# Tuning a minibinder against a bacterial L,D-transpeptidase

The target is a bacterial L,D-TPase catalytic domain-containing protein.

Target sequence: MWAGWLVLCSVFLGFLSARASAMPLRQWFEPQPSSYRLEVSKRARVMHLWQQDQLLRTFRVALGKQPNGTKQYRGDRRTPVGRYYIGDKRPSRRFHKFLALTYPNLSDAERGLSQNLIDQELWADILFAHLERTLPPQNTLLGGGVGIHGYGGRIELPIDWTEGCIAVSDQDIDYLYEILPVGTPVDIREE

Starting binder: MKLKEEIIIRVISKLFDFKEQNGDNPFYIKVRDTLKSRYPDDFKFFFKYENLSKEEFFKKAGI

Backbone model:
């Protein structure tokens, strides 16, 4: 009876080392929380990629055509200020690749509710999207379709040209798209 | 602003469902802190009894 327990333990450890490439173990291959985060300075037109507390890379960005102040409503051409997350990732014919942000966030929803841009039902739906780390309603008077994307082959002039998104080079969006999972934090600050 | 009772109940129900599935994570904490800052009176019963189970909470609330 004693030998059976020792054999099970030895076999279990040995098999883990031998099978790493062929069969995922649940604990080894479950999605991990992202260690990455993005930090955008609107004033500086830069985005910093952090892994934990280490700065890995800095990117030059272009902003919305109204670069000052946080986004407040659909069509204001402002890049939002606040904490967001990558909520979806997709290819884009227009922009090469698109990392969708979870705009509007809770603060945007509170402002929208106080300004009668959204009702209490939409406010609750945005709150629920925040809980679930999913895209909130994208077709409200607060606007939507906010993301980080490439130039899509556009000439990289030093101007703010978007409708509110954050643009990086096509090479830079390729890099970010490859490494950044859904749920990556994105902190957008005025300065 | 006063929230409608049906909205408050819907939010409380969602918060219990989320916490029971995910525990206290940063997203739950952010929402709870936002409600406490912005709607302390509307959610005061929730903050008092938030550590009950969902079933026990709504039984205590008489709903």
């Amino acid at each position: 009876m004693w030998a059976g327990w020792l054999v099970l333990c030895s076999v279990f450890l040995g098999f883990l080392s031998a099978r790493a490439s062929a069969m995922p173990l649940r604990q080894w291959f479950e999605p991990q929380p992202s260690s990455y985060r993005l930090e955008v300075s609107k004033r500086a037109r830069v985005m910093h990629l952090w892994q934990q507390d280490q700065l890995l890379r800095t990117f030059r960005v272009a902003l919305g055509k109204q670069p000052n102040g946080t986004k407040q409503y659909r069509g204001d051409r402002r890049t939002p200020v606040g904490r967001y997350y990558i909520g979806d990732k997709r290819p884009s014919r227009r922009f090469h690749k698109f990392l969708a942000l979870t705009y509007p966030n809770l603060s945007d929803a509170e402002r929208g509710l106080s300004q009668n841009l959204i009702d209490q039902e939409l406010w609750a739906d945005i709150l629920f999207a925040h809980l679930e780390r999913t895209l909130p309603p994208q077709n409200t008077l607060l606007g939507g379709g906010v993301g980080i994307h490439g130039y899509g082959g556009r000439i990289e002039l030093p101007i703010d040209w978007t409708e509110g998104c954050i643009a990086v080079s096509d090479q830079d969006i390729d890099y970010l798209y490859e490494i950044l999972p859904v749920g990556t934090p994105v902190d957008i600050r005025e300065e | 602003m006063k929230l409608k009772e049906e909205i408050i109940i819907r939010v409380i129900s969602k918060l219990f469902d989320f916490k029971e599935q995910n525990g206290d994570n940063p997203f739950y904490i952010k929402v709870r802190d936002t409600l406490k800052s912005r709607y302390p009176d509307d959610f005061k019963f929730f903050f008092k009894y938030e550590n009950l189970s969902k079933e026990e909470f709504f039984k205590k609330a008489g709903i």

Every structure and every verdict on binding here comes from computation, not from experiment.

## 1. What does F27→S do at the start of the binder's second helix?

The binder's F27 rests against the target's Y85, H130 and R133. Replacing it with serine is predicted to boost binding greatly, and this design becomes the parent, the best so far, on which further mutations are made.

S27 only grazes the target's H130, L131 and R133. The phenyl ring may have been too bulky for this partly polar spot, so that a small side chain lets the helix settle more comfortably.

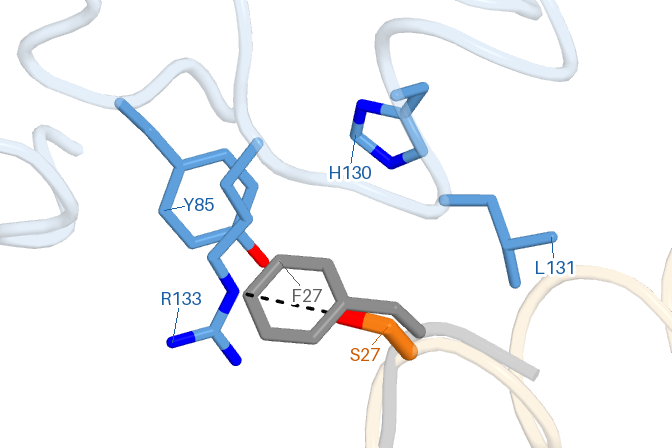
F27→S near target Y85, H130, L131 and R133, with the old side chain gray, the new one orange and target residues blue. In every panel, a dashed line is a polar contact in that particular model; only those that persist from model to model count as bonds in the text.

## 2. How does F18→L fare in the first helix?

The binder's F18 lies against the target's L131 and E132. With leucine there, predicted binding diminishes sharply, and the parent stays.

The variant has no reliable placement on the target, so its contacts cannot be read. Leucine is also hydrophobic, which suggests that the flat shape of the ring matters more than greasiness alone.

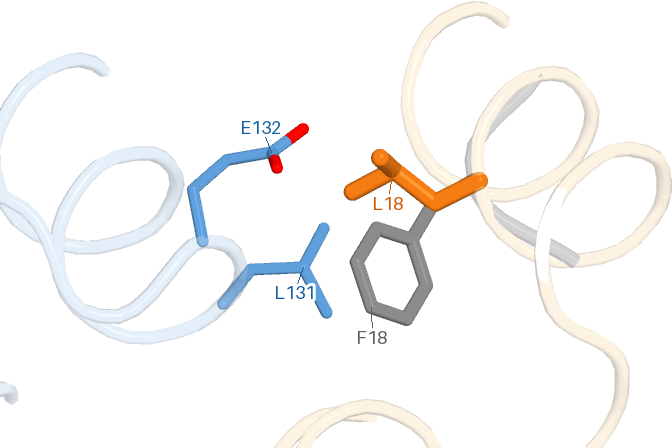
F18→L beside target L131 and E132, with the variant overlaid on the parent's pose.

## 3. What comes of M1→F at the binder's N-terminus?

M1 sits in the binder's opening loop and touches the target's L113. The mutation is predicted to leave binding about the same, so methionine is kept.

F1 meets the same leucine. A chain end probably has enough freedom to offer either hydrophobic side chain to this patch.

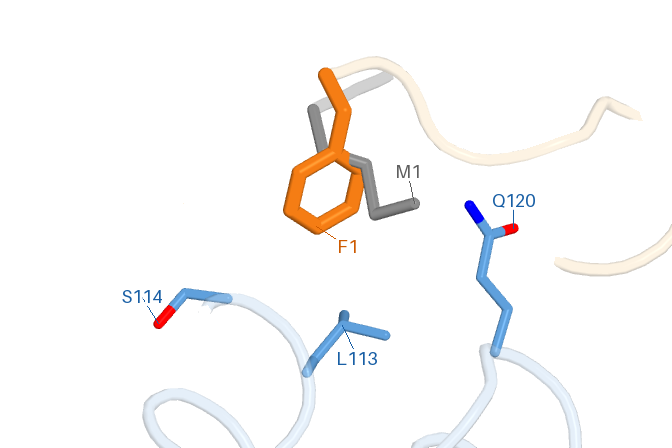
M1→F near target L113, S114 and Q120, with the parent overlaid on the new pose.

## 4. How does the second helix take L35→V?

The binder's L35 leans on the target's W123. Valine is predicted to diminish binding substantially and is not adopted.

The binder shifts, and V35 makes only a glancing contact with the target's L127. Being one carbon smaller, valine probably cannot fill the space between the helix and this hydrophobic surface.

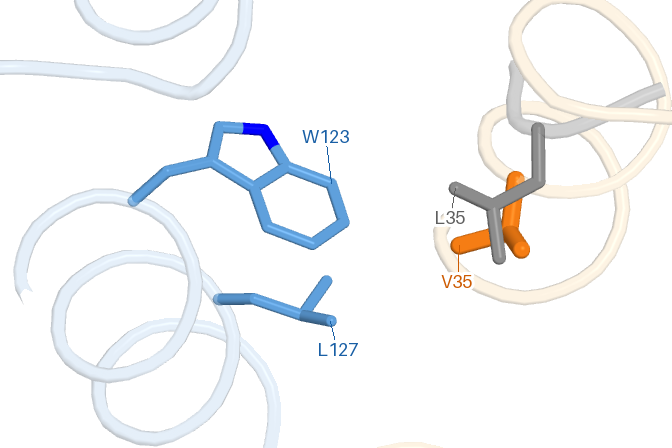
L35→V with target W123 and L127.

## 5. What happens with K14→F?

In the binder's first helix, K14 runs along the target's F128, L131 and E132 and forms a salt bridge with that glutamate. A large drop in binding is predicted for phenylalanine, so the parent stands.

No dependable complex emerges. A ring might seem suited to the hydrophobic neighbors, but it is rigid and uncharged, and likely leaves E132 without a favorable partner.

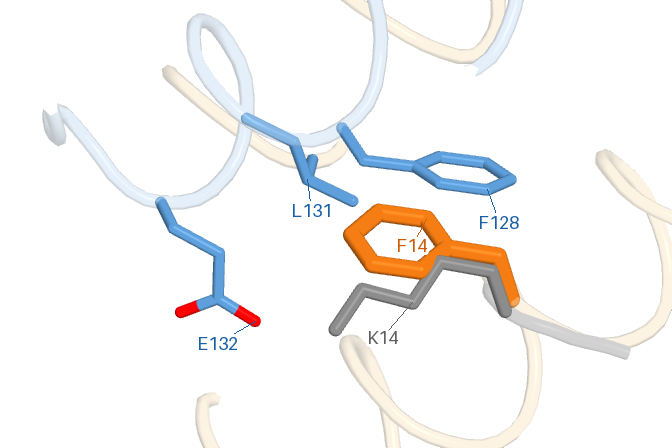
K14→F near target F128, L131 and E132, with the variant overlaid on the parent's pose.

## 6. And with K14→D?

This mutation reverses the charge of the binder lysine that pairs with the target's E132 and lies across F128 and L131. It is predicted to diminish binding severely, and is set aside.

D14 reaches only F128, and the binder's T34 also loses its contact with the target's L106. A short, acidic side chain is probably repelled by E132, which may unsettle the interface farther away.

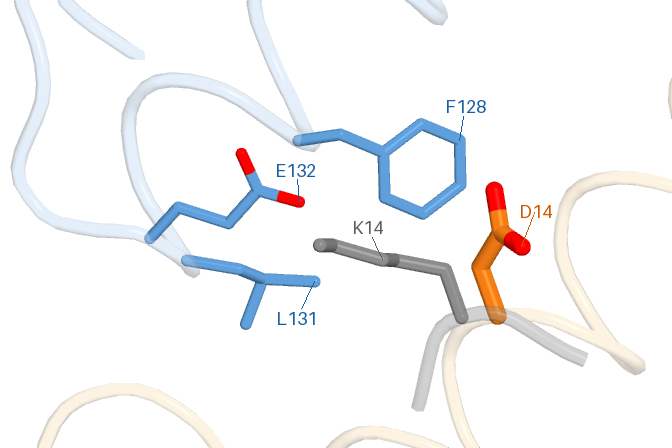
K14→D with target F128, L131 and E132.

## 7. What is the effect of I7→Y?

I7, early in the binder's first helix, nestles against the target's Q120, E121 and W123. Predicted binding falls steeply with tyrosine, and isoleucine remains.

The binder can no longer be positioned with confidence. One plausible reading is that the site fits a compact aliphatic group and has no room for a long aromatic one.

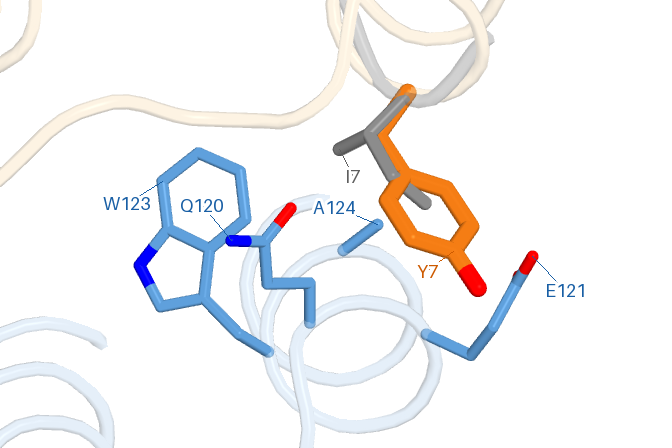
I7→Y near target Q120, E121, W123 and A124, with the variant overlaid on the parent's pose.

## 8. Where does L35→I lead?

The binder's L35, in contact with the target's W123, is exchanged for its isomer. Predicted binding is essentially unchanged, and the parent keeps leucine.

I35 rests against the target's L127 instead. Isoleucine branches at the same carbon as valine, so the result in step 4 probably reflects lost bulk rather than branching. Filling this space seems to count for more than which hydrophobic neighbor is touched.

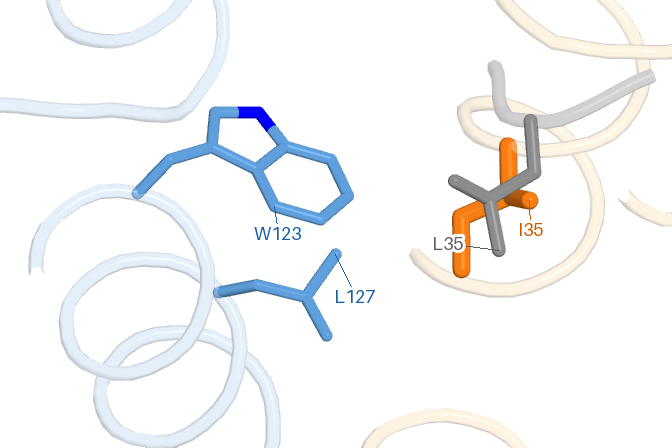
L35→I with target W123 and L127.

## 9. What does T34→D change?

T34, on the binder's second helix, touches the target's L106. Aspartate makes no appreciable difference to predicted binding and is not carried forward.

D34 still meets L106, while the binder's M1 picks up a contact with the target's Q120. Tolerance of a charge beside a leucine suggests that this position lies at the rim, where water can still reach it.

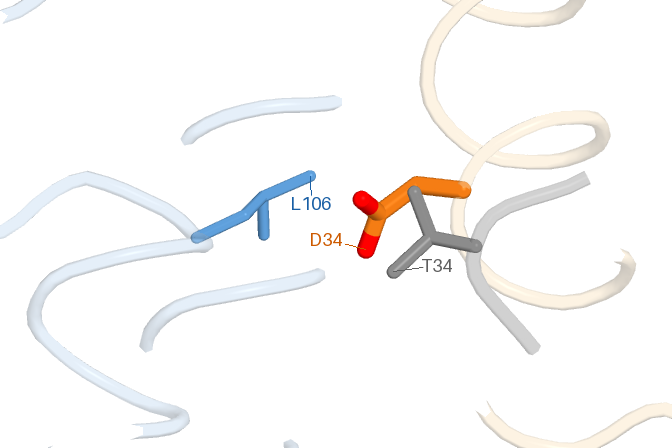
T34→D beside target L106.

## 10. How does K14→R compare with the parent?

Arginine replaces the binder lysine that spans the target's F128 and L131 and makes the salt bridge to E132. Binding is predicted to hold roughly steady, so lysine stays.

R14 contacts only F128, and the salt bridge is absent. That particular bridge therefore looks dispensable. A long, positively charged side chain near this acidic part of the target may be enough.

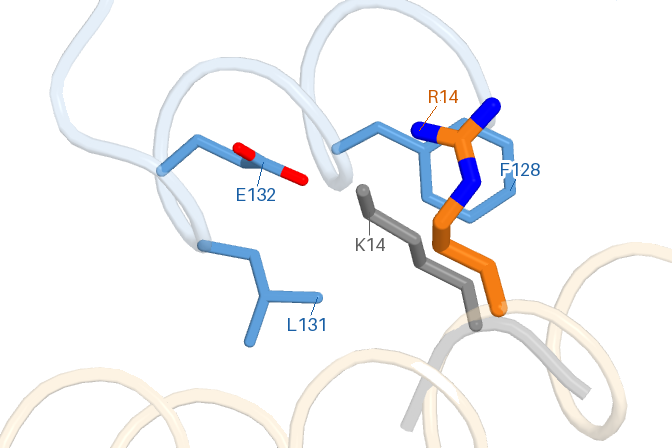
K14→R with target F128, L131 and E132.

## 11. What about K14→L?

Here an aliphatic side chain takes the place of the binder's K14, the neighbor of the target's F128 and L131 and the charge partner of E132. The mutation is predicted to diminish binding heavily, leaving the parent in place.

The variant finds no trustworthy binding position. Of the replacements at this site, only arginine holds up, so positive charge appears to supply something that hydrophobic contact cannot.

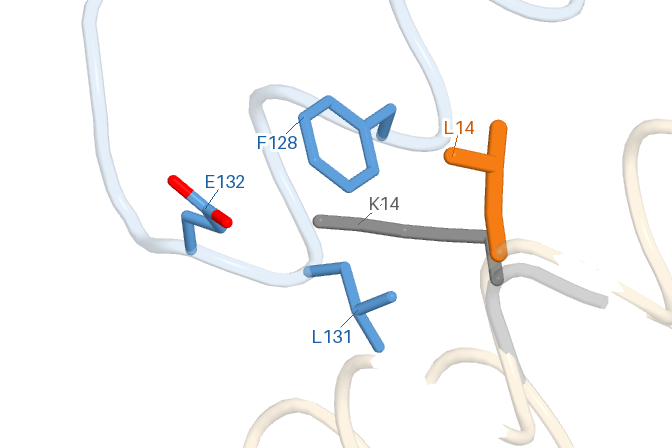
K14→L with target F128, L131 and E132.

## 12. How does the opening loop respond to L3→E?

The binder's L3 tucks against the target's Q120 and W123. Glutamate brings a major loss of predicted binding and is dropped.

How this variant would dock is uncertain. A carboxylate is probably a poor substitute for leucine against tryptophan, since covering a charged group means stripping away its water.

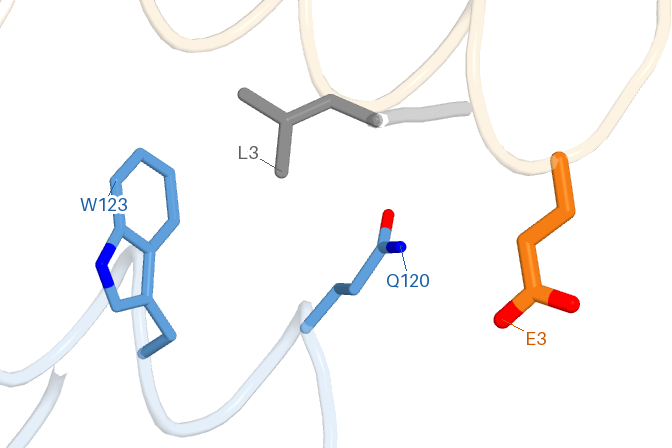
L3→E near target Q120 and W123, with the variant overlaid on the parent's pose.

## 13. What follows from F18→W?

This step enlarges the binder's ring at F18, which sits against the target's L131 and E132. Tryptophan is predicted to diminish binding, though less drastically than leucine does, and the parent is retained.

W18 touches both target residues, but the binder's K14 no longer lies snugly against E132. The larger ring may preserve a useful flat face while crowding the lysine one helical turn away.

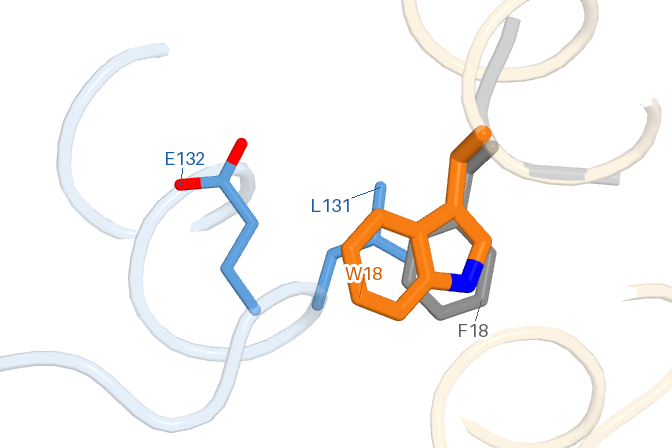
F18→W with target L131 and E132.

## 14. What results from L3→G?

Glycine removes the side chain with which the binder's L3 meets the target's Q120 and W123. Predicted binding is greatly diminished, so leucine remains.

No convincing arrangement of the two proteins appears. Since glycine adds no charge, the loss of hydrophobic contact may be damaging in itself, and a floppier loop could add to the cost.

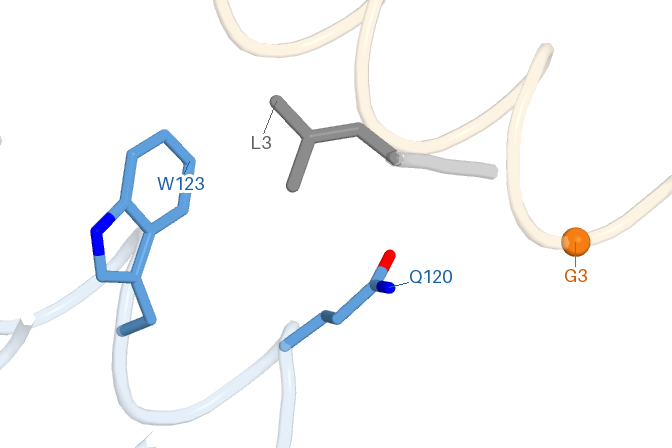
L3→G near target Q120 and W123, with the variant overlaid on the parent's pose.

## 15. How does R10→Y play out?

In the binder's first helix, R10 forms a salt bridge with the target's D125 and lies against F128. Tyrosine is predicted to diminish binding and is not kept.

The binder adopts a different pose, in which Y10 touches the target's L106, E110 and W123 and hydrogen-bonds to the latter two. These new contacts do not make up for the change. Arginine's pairing with D125 probably helps hold the helix in its original position.

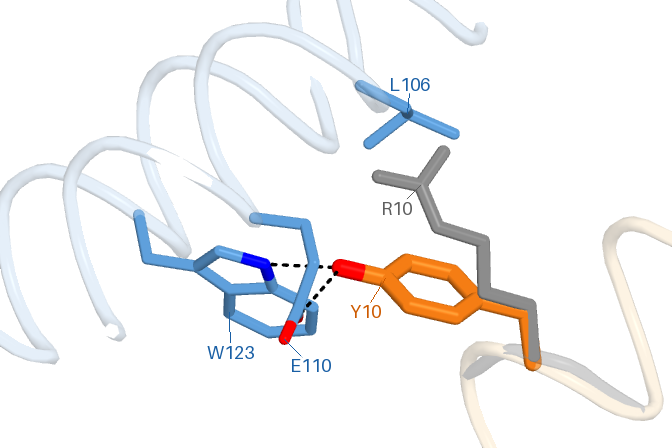
R10→Y with target L106, E110 and W123, with the parent overlaid on the new pose.

## 16. What does L3→V bring?

The binder's L3, next to the target's Q120 and W123, becomes a smaller hydrophobic residue. Valine is predicted to diminish binding by a wide margin, and the parent is unchanged.

The placement of this variant is too uncertain to interpret. Taken with glutamate and glycine, the result suggests that the site needs both leucine's nonpolar character and its reach.

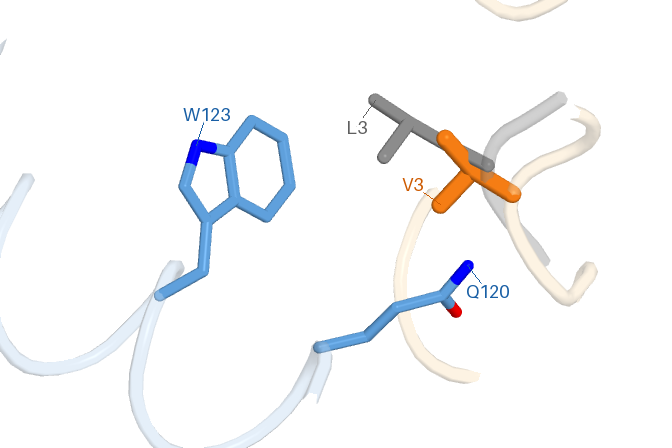
L3→V with target Q120 and W123.

## 17. What is the consequence of P26→Y?

P26, at the start of the binder's second helix, just brushes the target's R133. The prediction for tyrosine is a large decline in binding, so proline stays.

Y26 gains a hydrogen bond to the target's R83, so the contacts alone do not explain the decline. Proline may help start the helix, or bulk may be unwelcome here, as it seems to be at neighboring position 27.

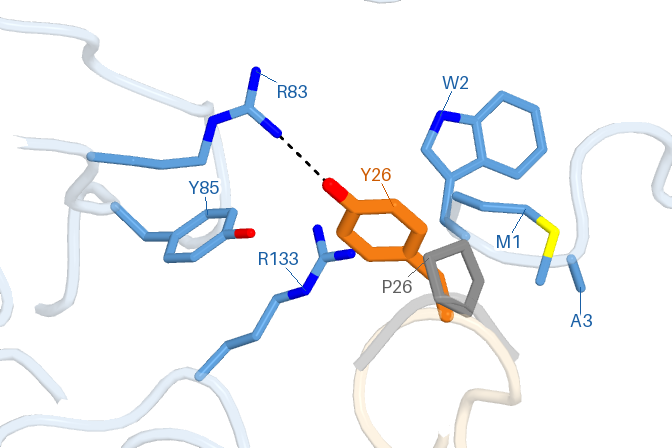
P26→Y with target R83, Y85 and R133 and the target's N-terminal M1, W2 and A3.

## 18. How does F18→H turn out?

Histidine puts a smaller, polar ring in place of the binder's F18, against the target's L131 and E132. It is predicted to boost binding, and the mutation is carried forward.

H18 keeps the contact with L131 and adds a hydrogen bond to E132. It seems to suit both neighbors, offering a flat face to the leucine and a donor to the glutamate. Leucine at this position offers neither, and tryptophan may simply be too large.

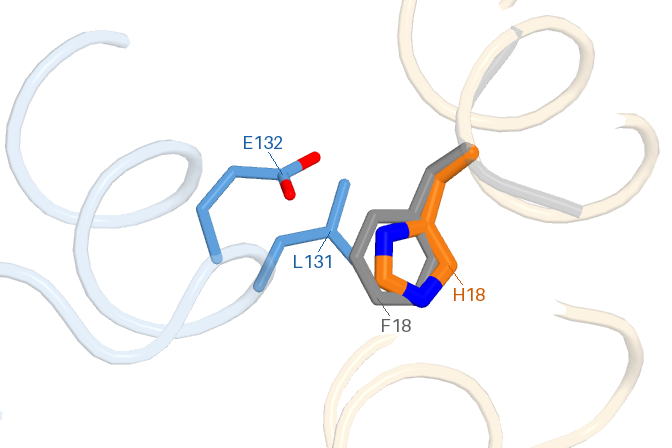
F18→H with target L131 and E132, with the parent overlaid on the new pose.

## What does this target want from a binder?

The best design carries F27→S and F18→H. Its interface is modelled with confidence, and it is predicted to bind far better than the starting binder.

Final binder: MKLKEEIIIRVISKLFDHKEQNGDNPSYIKVRDTLKSRYPDDFKFFFKYENLSKEEFFKKAGI

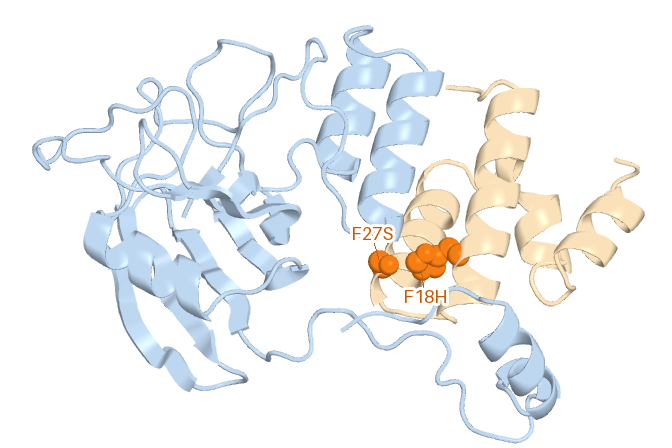
The final complex, with the target pale blue, the binder pale orange and the side chains that differ from the start shown as orange spheres.

The predictions favor closely fitted aliphatic side chains over the target's hydrophobic strip of W123, L127, F128 and L131. The binder's L3 and I7 cover the W123 end, beside backbone hydrogen bonds from K2 and K4 to the target's Q120. Binder position 35 does well with leucine or isoleucine. The binder's V11, L15, Y28 and V31 complete this surface, though none is varied here.

Along the target's acidic residues, the predictions favor positive charges and hydrogen-bond donors. In the final model, the binder's R10 pairs with the target's E121 and D125, K14 and H18 engage E132, and R38 and Y39 engage E110. Arginine also serves at binder position 14. Binder position 27 does better with a small, polar serine, which in the final complex hydrogen-bonds to the backbone of the target's L131. Binder positions 1 and 34 tolerate the changes tried.

The predictions argue against shrinking the binder's L3 or L35, putting an acid at position 3, removing the positive charge at 10 or 14, using leucine or tryptophan at 18, and placing bulky aromatics at 7, 26 or 27.